The target is small ribosomal subunit protein uS15.

Target sequence: MSVTKEKIEELTKEFGENENNSGATETQIAIFTERIRNITSHLKQNKKDHSGRRGLVILVSKRRRLLDYLRKNNVDGYKNILEKLKIRK

Starting antibody Fv, with heavy (HC) and light (LC) chains each numbered sequentially: VH: QVQLVQSGAEVKKPGASVKVSCKAFGYTLTGFGMHWVRQAPGQGLEWVGWIDPSSGETNYAQKFQGRVTMTRDTSISTAYMELSRLRSDDTAVYYCARSGGELEAFNIWGQGTMVTVSS VL: DIQMTQSPSSVSASVGDRVTIACRASESIIIFLNWYQQRPGKAPQLLIYAAVLRGSGVPSRFSGSGSGTDFTLTINSLQPEDFATYYCQQGIEFPLTFGGGTKLEIK

Computed backbone of the complex, before any changes:
């Protein structure tokens, strides 16, 4: 499930301009989070969409790697992105 | 090395309380959720609850609501679970477990604390 | 609450066998299913997360599959150290819930 161009621009502005963070990494985490949420909603209604399921697994794995990177390199940015995106710890 | 180290075994009488500690090593306590899971002898795993160590927010399984309190002291990297009004069927090994930040997958577990409730 | 049902409750198998353990959720949990191995006297250890992803250091003979409500853990070429109890757990919503466990006995 794709993220709209308008949403990408919104997330880029909100997270890419954050002080005390890695900018690009936080923007990517925000975009992946939006994608994950869109696909999750879709799969609740389309349980036999195996391509969508595989896509969700890939996105979860990629976002986890970015979150791990941020946690190691910018703990404050990590805490901030979890709070702003409401990613449960 | 990342690890969780729990306090030692406890023997309690019915009606008492127990407080189990879980000290985090090798990572920042406030960066991850902390769960408590128990296992009665010969039985399966049972989720007790969760705490967000940064905010102190908690969520407890309904059967423990009103009897369990989860807290933390970030200055010593330690989480706590207190269970009150103990009954004999609270006899179990109590584990703390860290989630991986999403999916609620428990990738680090403490060694467990045996709590025995007997008269 | 989401109920997790495992089958079988126990299984006996020989070294080298393929073993399959089933887990069913009472409602869709999409891919938010985790598997744990617990050896006697030890804390559980994460094997599989997100239904199909192996945890750190987990041997490739362990694999997970499924989505929605029906999930499977497969152990290919069973080894003596795989003698343990296996649990599934849903991670989609609180309260988090576990399956009843499957005890694997090696002949």
């Amino acid at each position: 499930m794709s993220v709209t161009k308008e949403k990408i621009e919104e997330l880029t502005k909100e997270f890419g301009e954050n002080e005390n963070n890695s900018g690009a990494t936080e923007t990517q985490i925000a975009i992946f989070t939006e994608r994950i949420r869109n696909i999750t909603s879709h799969l609740k209604q389309n349980k036999k969409d195996h391509s969508g399921r595989r896509g969700l697994v890939i996105l979860v794995s990629k976002r986890r790697r970015l979150l791990d990177y941020l946690r190691k390199n910018n703990v404050d940015g990590y805490k901030n992105i979890l709070e702003k995106l409401k990613i449960r710890k | 090395q990342v690890q969780l180290v729990q306090s030692g075994a406890e023997v309690k009488k019915p009606g008492a309380s127990v407080k189990v500690s879980c000290k985090a090593f090798g990572y920042t306590l406030t960066g991850f959720g902390m769960h408590w899971v128990r296992q009665a002898p010969g039985q399966g795993l049972e989720w007790v609850g969760w705490i967000d160590p940064s905010s102190g927010e908690t969520n407890y399984a309904q059967k423990f609501q009103g009897r369990v309190t989860m807290t933390r002291d970030t200055s010593i990297s330690t989480a706590y679970m207190e269970l009150s009004r103990l009954r004999s069927d609270d006899t179990a090994v109590y584990y703390c477990a860290r989630s991986g930040g999403e999916l609620e997958a428990f990738n680090i577990w403490g060694q467990g604390t045996m709590v025995t409730v007997s008269s | 609450d989401i109920q997790m049902t495992q089958s079988p409750s126990s299984v006996s198998a020989s070294v080298g066998d393929r073993v399959t353990i089933a887990c069913r959720a009472s409602e869709s949990i999409i891919i938010f299913l985790n598997w744990y191995q617990q050896r006697p006297g030890k804390a559980p250890q994460l094997l599989i997360y997100a239904a199909v992803l192996r945890g750190s250091g987990v041997p490739s003979r362990f694999s997970g599959s499924g989505s929605g409500t029906d999930f499977t853990l497969t152990i290919n070429s069973l080894q003596p150290e795989d003698f343990a109890t296996y649990y599934c757990q849903q991670g989609i919503e609180f309260p988090l819930t576990f399956g009843g466990g499957t005890k694997l006995e090696i002949k």

All structures and binding effects described here are predicted by computation, and none has been measured.

## Mutant 1: HC G33W and LC V52R

HC Gly33 in CDR-H1 grazes target Lys89, and LC Val52 in CDR-L2 rests on target Val57. With HC G33W and LC V52R, the binder's predicted hold loosens, so the starting design remains the reference, the best design so far.

The complex cannot be modelled reliably. Tryptophan may crowd the loop, or arginine may be repelled by the basic target surface, but the two effects are not separated.

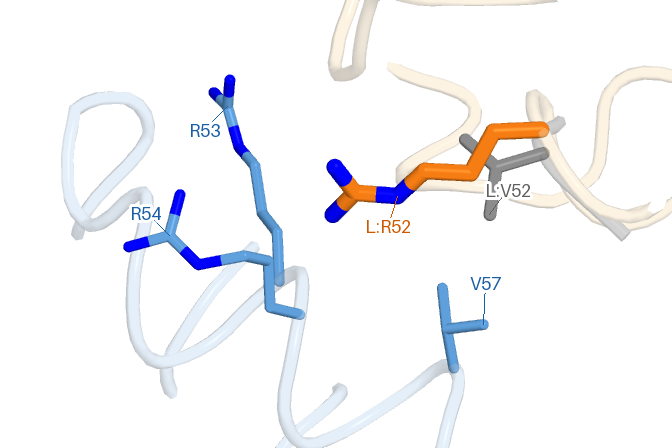
LC V52R is shown near target Arg53, Arg54 and Val57, with the old side chain gray, the new one orange and target residues blue. In every panel, a dashed line is a polar contact in that particular model; the text counts only contacts that most of the models share.

## Mutant 2: HC F32L and LC I30T

HC Phe32 lies against target Arg71, while LC Ile30 in CDR-L1 covers Thr40, Leu43 and Lys44 on a target helix. Against the reference, the mutant with HC F32L and LC I30T loses on predicted affinity and is dropped.

Its binding geometry is uncertain. Both replacements remove nonpolar surface, and either could be responsible.

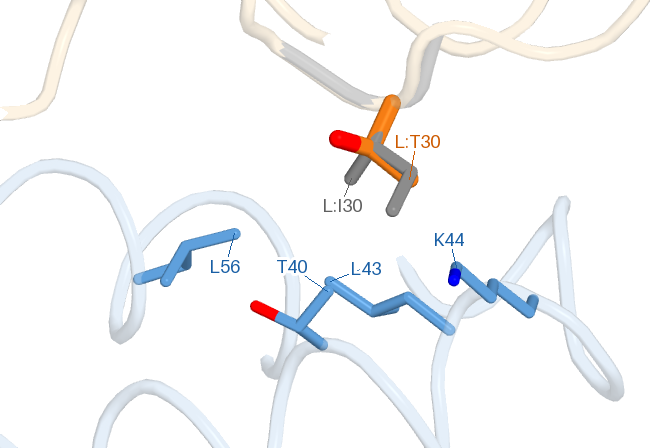
LC I30T is superimposed on the reference pose beside target Thr40, Leu43, Lys44 and Leu56.

## Mutant 3: HC G31F

HC Gly31 in CDR-H1 makes a backbone hydrogen bond to target Tyr78. For the G31F mutant, computed affinity improves, and it becomes the reference.

Phenylalanine keeps that bond and settles against target Arg71, Val75, Tyr78 and Lys79. The gain probably comes from covering a helical patch that glycine leaves open, where even the charged residues offer nonpolar stems.

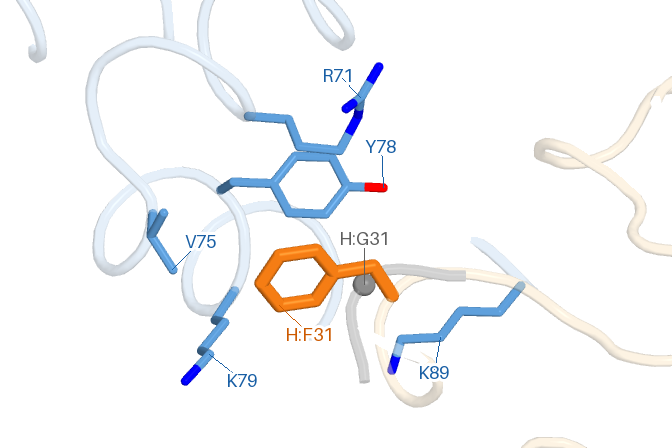
HC G31F is shown with target Arg71, Val75, Tyr78, Lys79 and Lys89.

## Mutant 4: LC I30W

In the current reference, LC Ile30 contacts target Leu43. The predicted change in binding for I30W is a large decrease, and isoleucine stays.

No dependable model of the complex emerges. The indole may be too bulky for the space beside the helix.

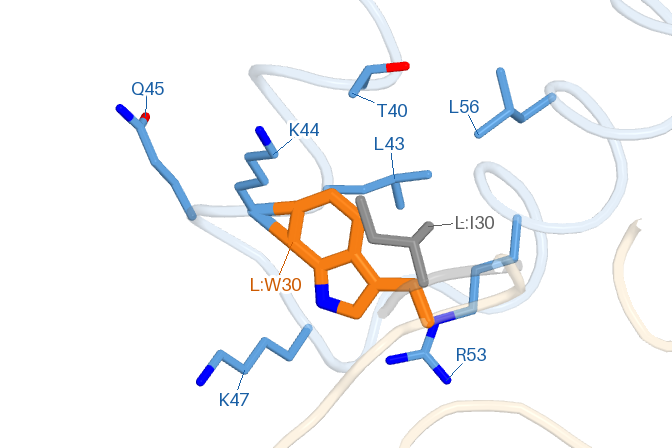
LC I30W is shown with target Thr40, Leu43, Lys44, Gln45, Lys47, Arg53 and Leu56.

## Mutant 5: LC F32L

LC Phe32 in CDR-L1 only brushes target Thr40 and Leu56. In the F32L mutant, the modelled hold is much weaker, and the reference stands.

The mutant cannot be placed with confidence, and such light original contacts do not explain the loss. The ring might support neighbouring binder loops.

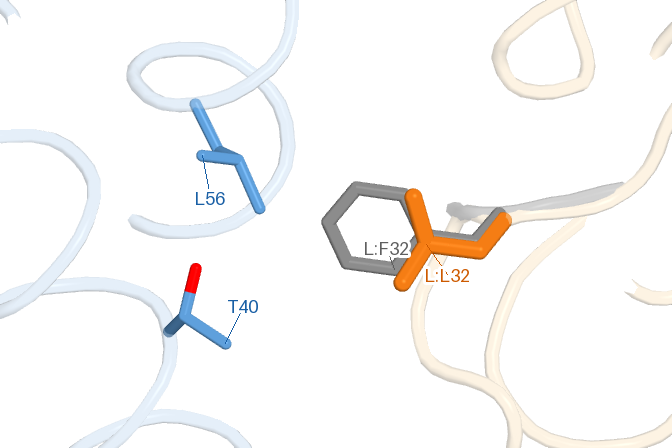
LC F32L is shown with target Thr40 and Leu56.

## Mutant 6: HC E104D

HC Glu104 in CDR-H3 forms a salt bridge with Arg88 in the target's terminal loop. Carrying E104D, the binder is predicted to bind better than the reference, and the replacement is kept.

Aspartate makes the same bridge, so the contacts offer no clear explanation. A shorter side chain may lose less freedom on pairing.

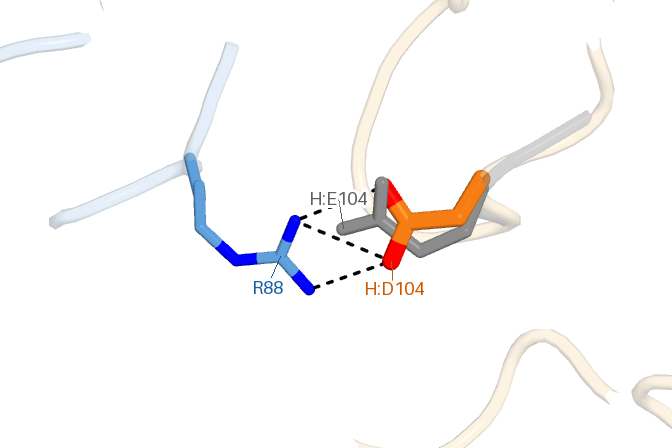
HC E104D is shown with target Arg88.

## Mutant 7: HC S54Y

HC Ser54 in CDR-H2 hydrogen-bonds to target Lys89. With S54Y, the predicted hold loosens sharply, and serine is retained.

Tyrosine loses the bond and merely skims the lysine, while HC Asp52 also loses its packing there. The large ring probably disrupts a compact polar site around target Lys89.

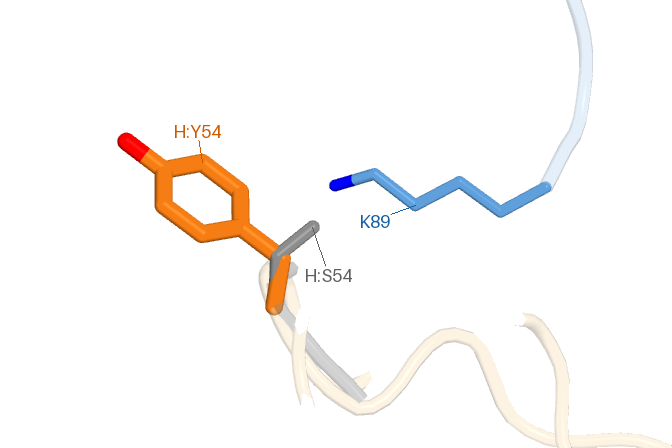
HC S54Y is shown with target Lys89.

## Mutant 8: LC Y49E and LC F94W

Framework residue LC Tyr49 has marginal contact with target Arg64 in the reference, and LC Phe94 in CDR-L3 leans on target Arg88. Against the reference, the mutant with Y49E and F94W roughly ties on computed affinity, and neither replacement is kept.

LC Glu49 gains a salt bridge to target Arg64, and LC Trp94 still meets target Arg88, but HC Asp52 loses its packing against target Lys89. The changes may offset each other, or each may matter little.

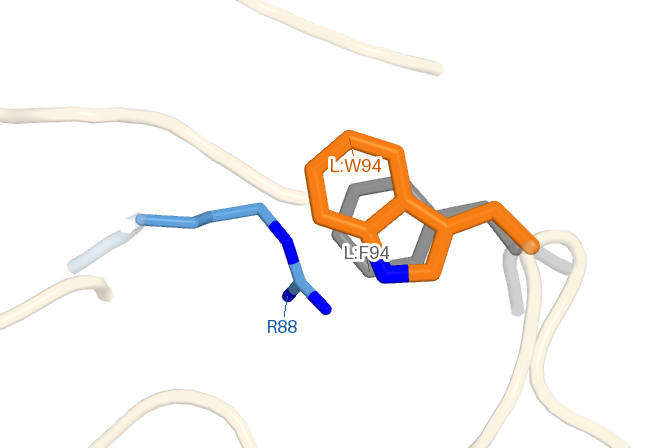
LC F94W is shown with target Arg88.

## Mutant 9: HC F32Y

HC Phe32 in CDR-H1 sets its ring against target Arg71. For the F32Y mutant, predicted affinity declines, and the reference is unchanged.

Tyrosine preserves the contact and adds a hydrogen bond to the arginine, while packing between HC Asp52 and target Lys89 is lost. The new bond may not repay the cost of removing water from the hydroxyl.

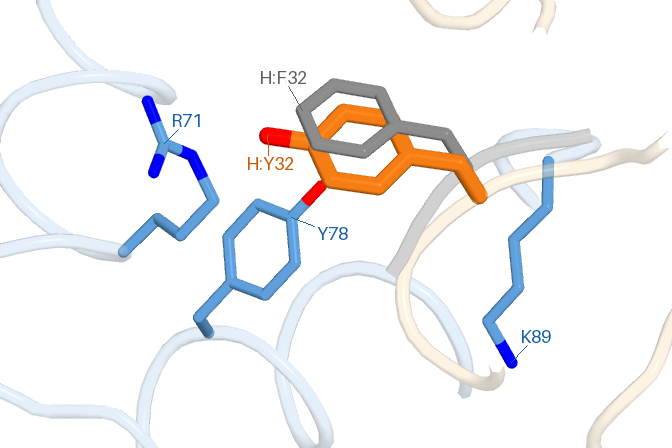
HC F32Y is shown with target Arg71, Tyr78 and Lys89.

## Mutant 10: HC F32M

HC F32M exchanges the same ring on target Arg71 for a flexible thioether chain. The computed effect is a decrease in binding, and the mutant is set aside.

Methionine still reaches the arginine, which suggests that a flat aromatic face offers more than nonpolar contact alone.

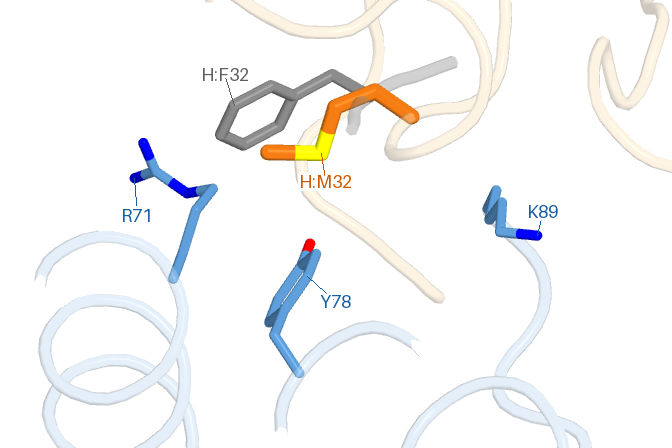
HC F32M is shown with target Arg71, Tyr78 and Lys89.

## Mutant 11: HC F32V

HC F32V puts a short, branched residue in place of the ring touching target Arg71. In this mutant, the predicted hold is far weaker, so phenylalanine stays.

The bound arrangement is unresolved. Valine lacks both the reach and the aromatic face of phenylalanine, which may explain why it fares worse than tyrosine or methionine.

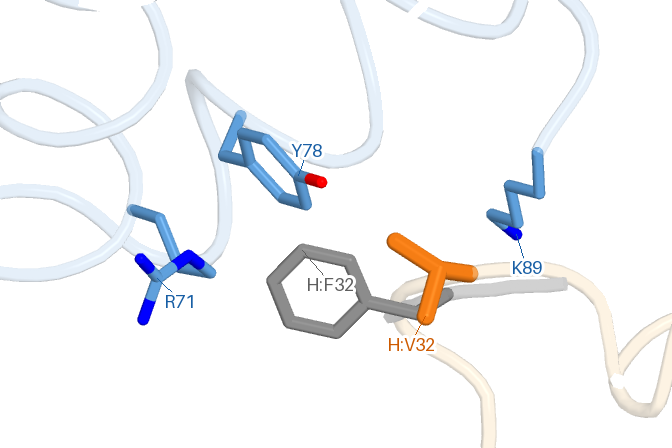
HC F32V is superimposed on the reference pose beside target Arg71, Tyr78 and Lys89.

## Mutant 12: HC T30E

HC Thr30 in CDR-H1 makes a backbone hydrogen bond to target Lys89. Carrying T30E, the binder is expected to bind much like the reference, and the replacement is not adopted.

The bond gives way to a glancing contact. It may contribute little, or the added negative charge may compensate near this basic target.

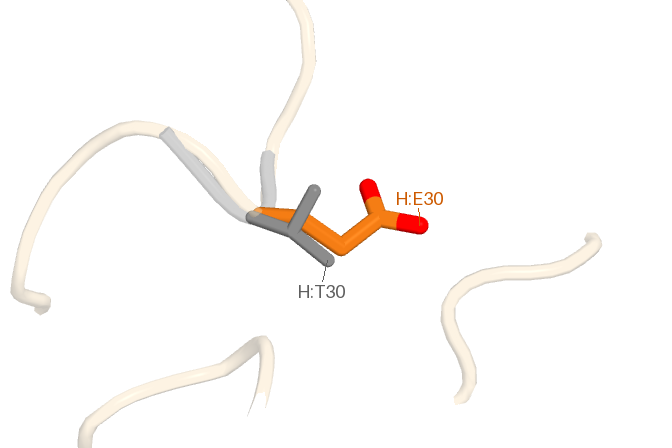
HC T30E is shown, with no target residue near enough to be drawn.

## Mutant 13: LC I30V

LC Ile30 sits against target Leu43 and Lys44 in the reference. With I30V, the modelled hold tightens, and this mutant becomes the reference.

Valine keeps both contacts, and its smaller size may fit more easily, consistent with the tryptophan result. HC Asp52 loses its packing on target Lys89 here too, so that loss alone is a poor explanation for earlier declines.

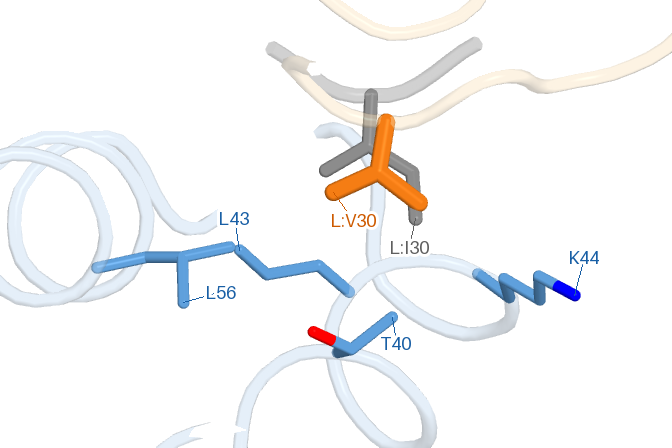
LC I30V is shown with target Thr40, Leu43, Lys44 and Leu56.

## Mutant 14: HC F31L and HC N107D

HC Phe31 contacts target Arg71, Val75 and Tyr78, whereas HC Asn107 in CDR-H3 has no persistent target partner. Against the reference, the mutant with F31L and N107D wins on predicted affinity, and both replacements are carried forward.

Leucine retains those contacts and the backbone bond to target Tyr78, and also reaches target Lys79. HC Asp107 makes no stable contact with the target. Leucine may fit better, or aspartate may add long-range attraction, but neither is tested alone.

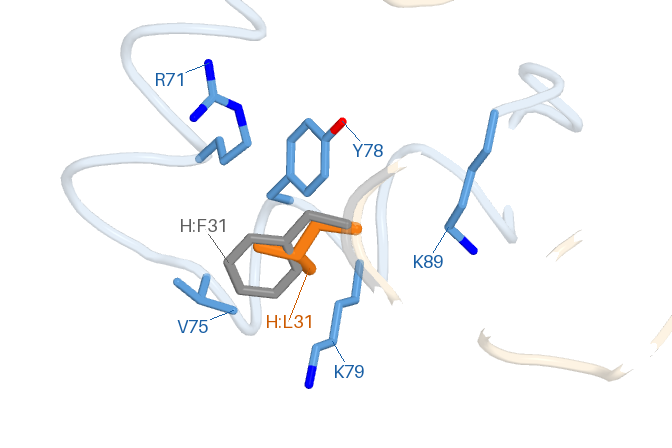
HC F31L is shown with target Arg71, Val75, Tyr78, Lys79 and Lys89.

## Mutant 15: HC M34I and HC D104E

HC Met34 in CDR-H1 has no lasting target contact, and HC Asp104 pairs with target Arg88. For the mutant with M34I and D104E, computed affinity holds about steady, and the reference is retained.

HC Ile34 likewise stays off the target, and glutamate maintains the salt bridge. Given mutant 6, either isoleucine offsets the return to glutamate or the preference for aspartate is weak in this background.

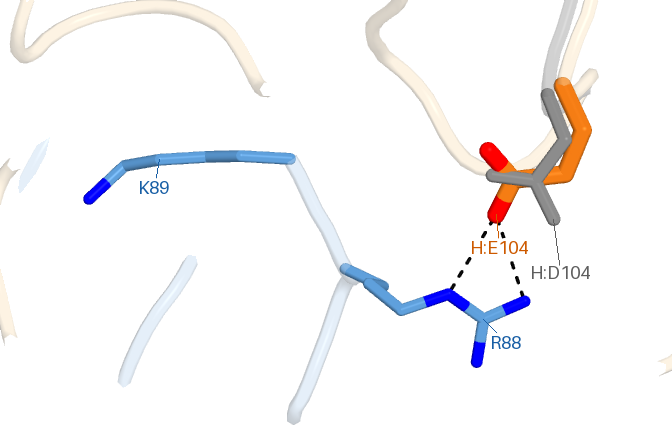
HC D104E is shown with target Arg88 and Lys89.

## Final design and target preferences

Mutant 14 is the best overall and is predicted to bind far better than the start, with a confidently modelled interface. It differs from the start by HC G31L, HC E104D, HC N107D and LC I30V.

Final sequence: VH: QVQLVQSGAEVKKPGASVKVSCKAFGYTLTLFGMHWVRQAPGQGLEWVGWIDPSSGETNYAQKFQGRVTMTRDTSISTAYMELSRLRSDDTAVYYCARSGGELDAFDIWGQGTMVTVSS VL: DIQMTQSPSSVSASVGDRVTIACRASESIVIFLNWYQQRPGKAPQLLIYAAVLRGSGVPSRFSGSGSGTDFTLTINSLQPEDFATYYCQQGIEFPLTFGGGTKLEIK

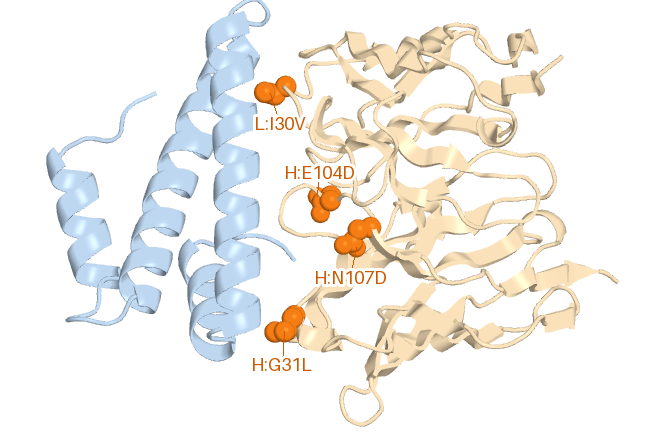
The whole final complex is shown with the target pale blue, the binder pale orange and side chains that differ from the start as orange spheres.

On the target's helices, the predictions favor nonpolar side chains of closely matched size. These are leucine or phenylalanine at HC 31 over target Val75 and Tyr78, phenylalanine at HC 32 against target Arg71, and valine at LC 30 beside target Leu43 and Lys44. LC Ile31, LC Val52, LC Leu53 and HC Leu103 cover the patch around target Val57 and Val60, although none is varied alone.

Around the target's basic terminal loop, the favored design combines acids, small polar groups and aromatic faces. Target Arg88 pairs with an acid at HC 104, possibly best as aspartate, and is flanked by HC Trp50 and LC Phe94. Target Lys89 is held by HC Asp52 and HC Ser54, while HC Glu102 touches target Ile87 and bridges to helical Arg63.

The predictions disfavor large rings at LC 30 and HC 54, and every tested replacement of Phe32 in either chain. They also suggest that an extra hydrogen bond or salt bridge need not improve binding, and that a residue with little target contact can still be important.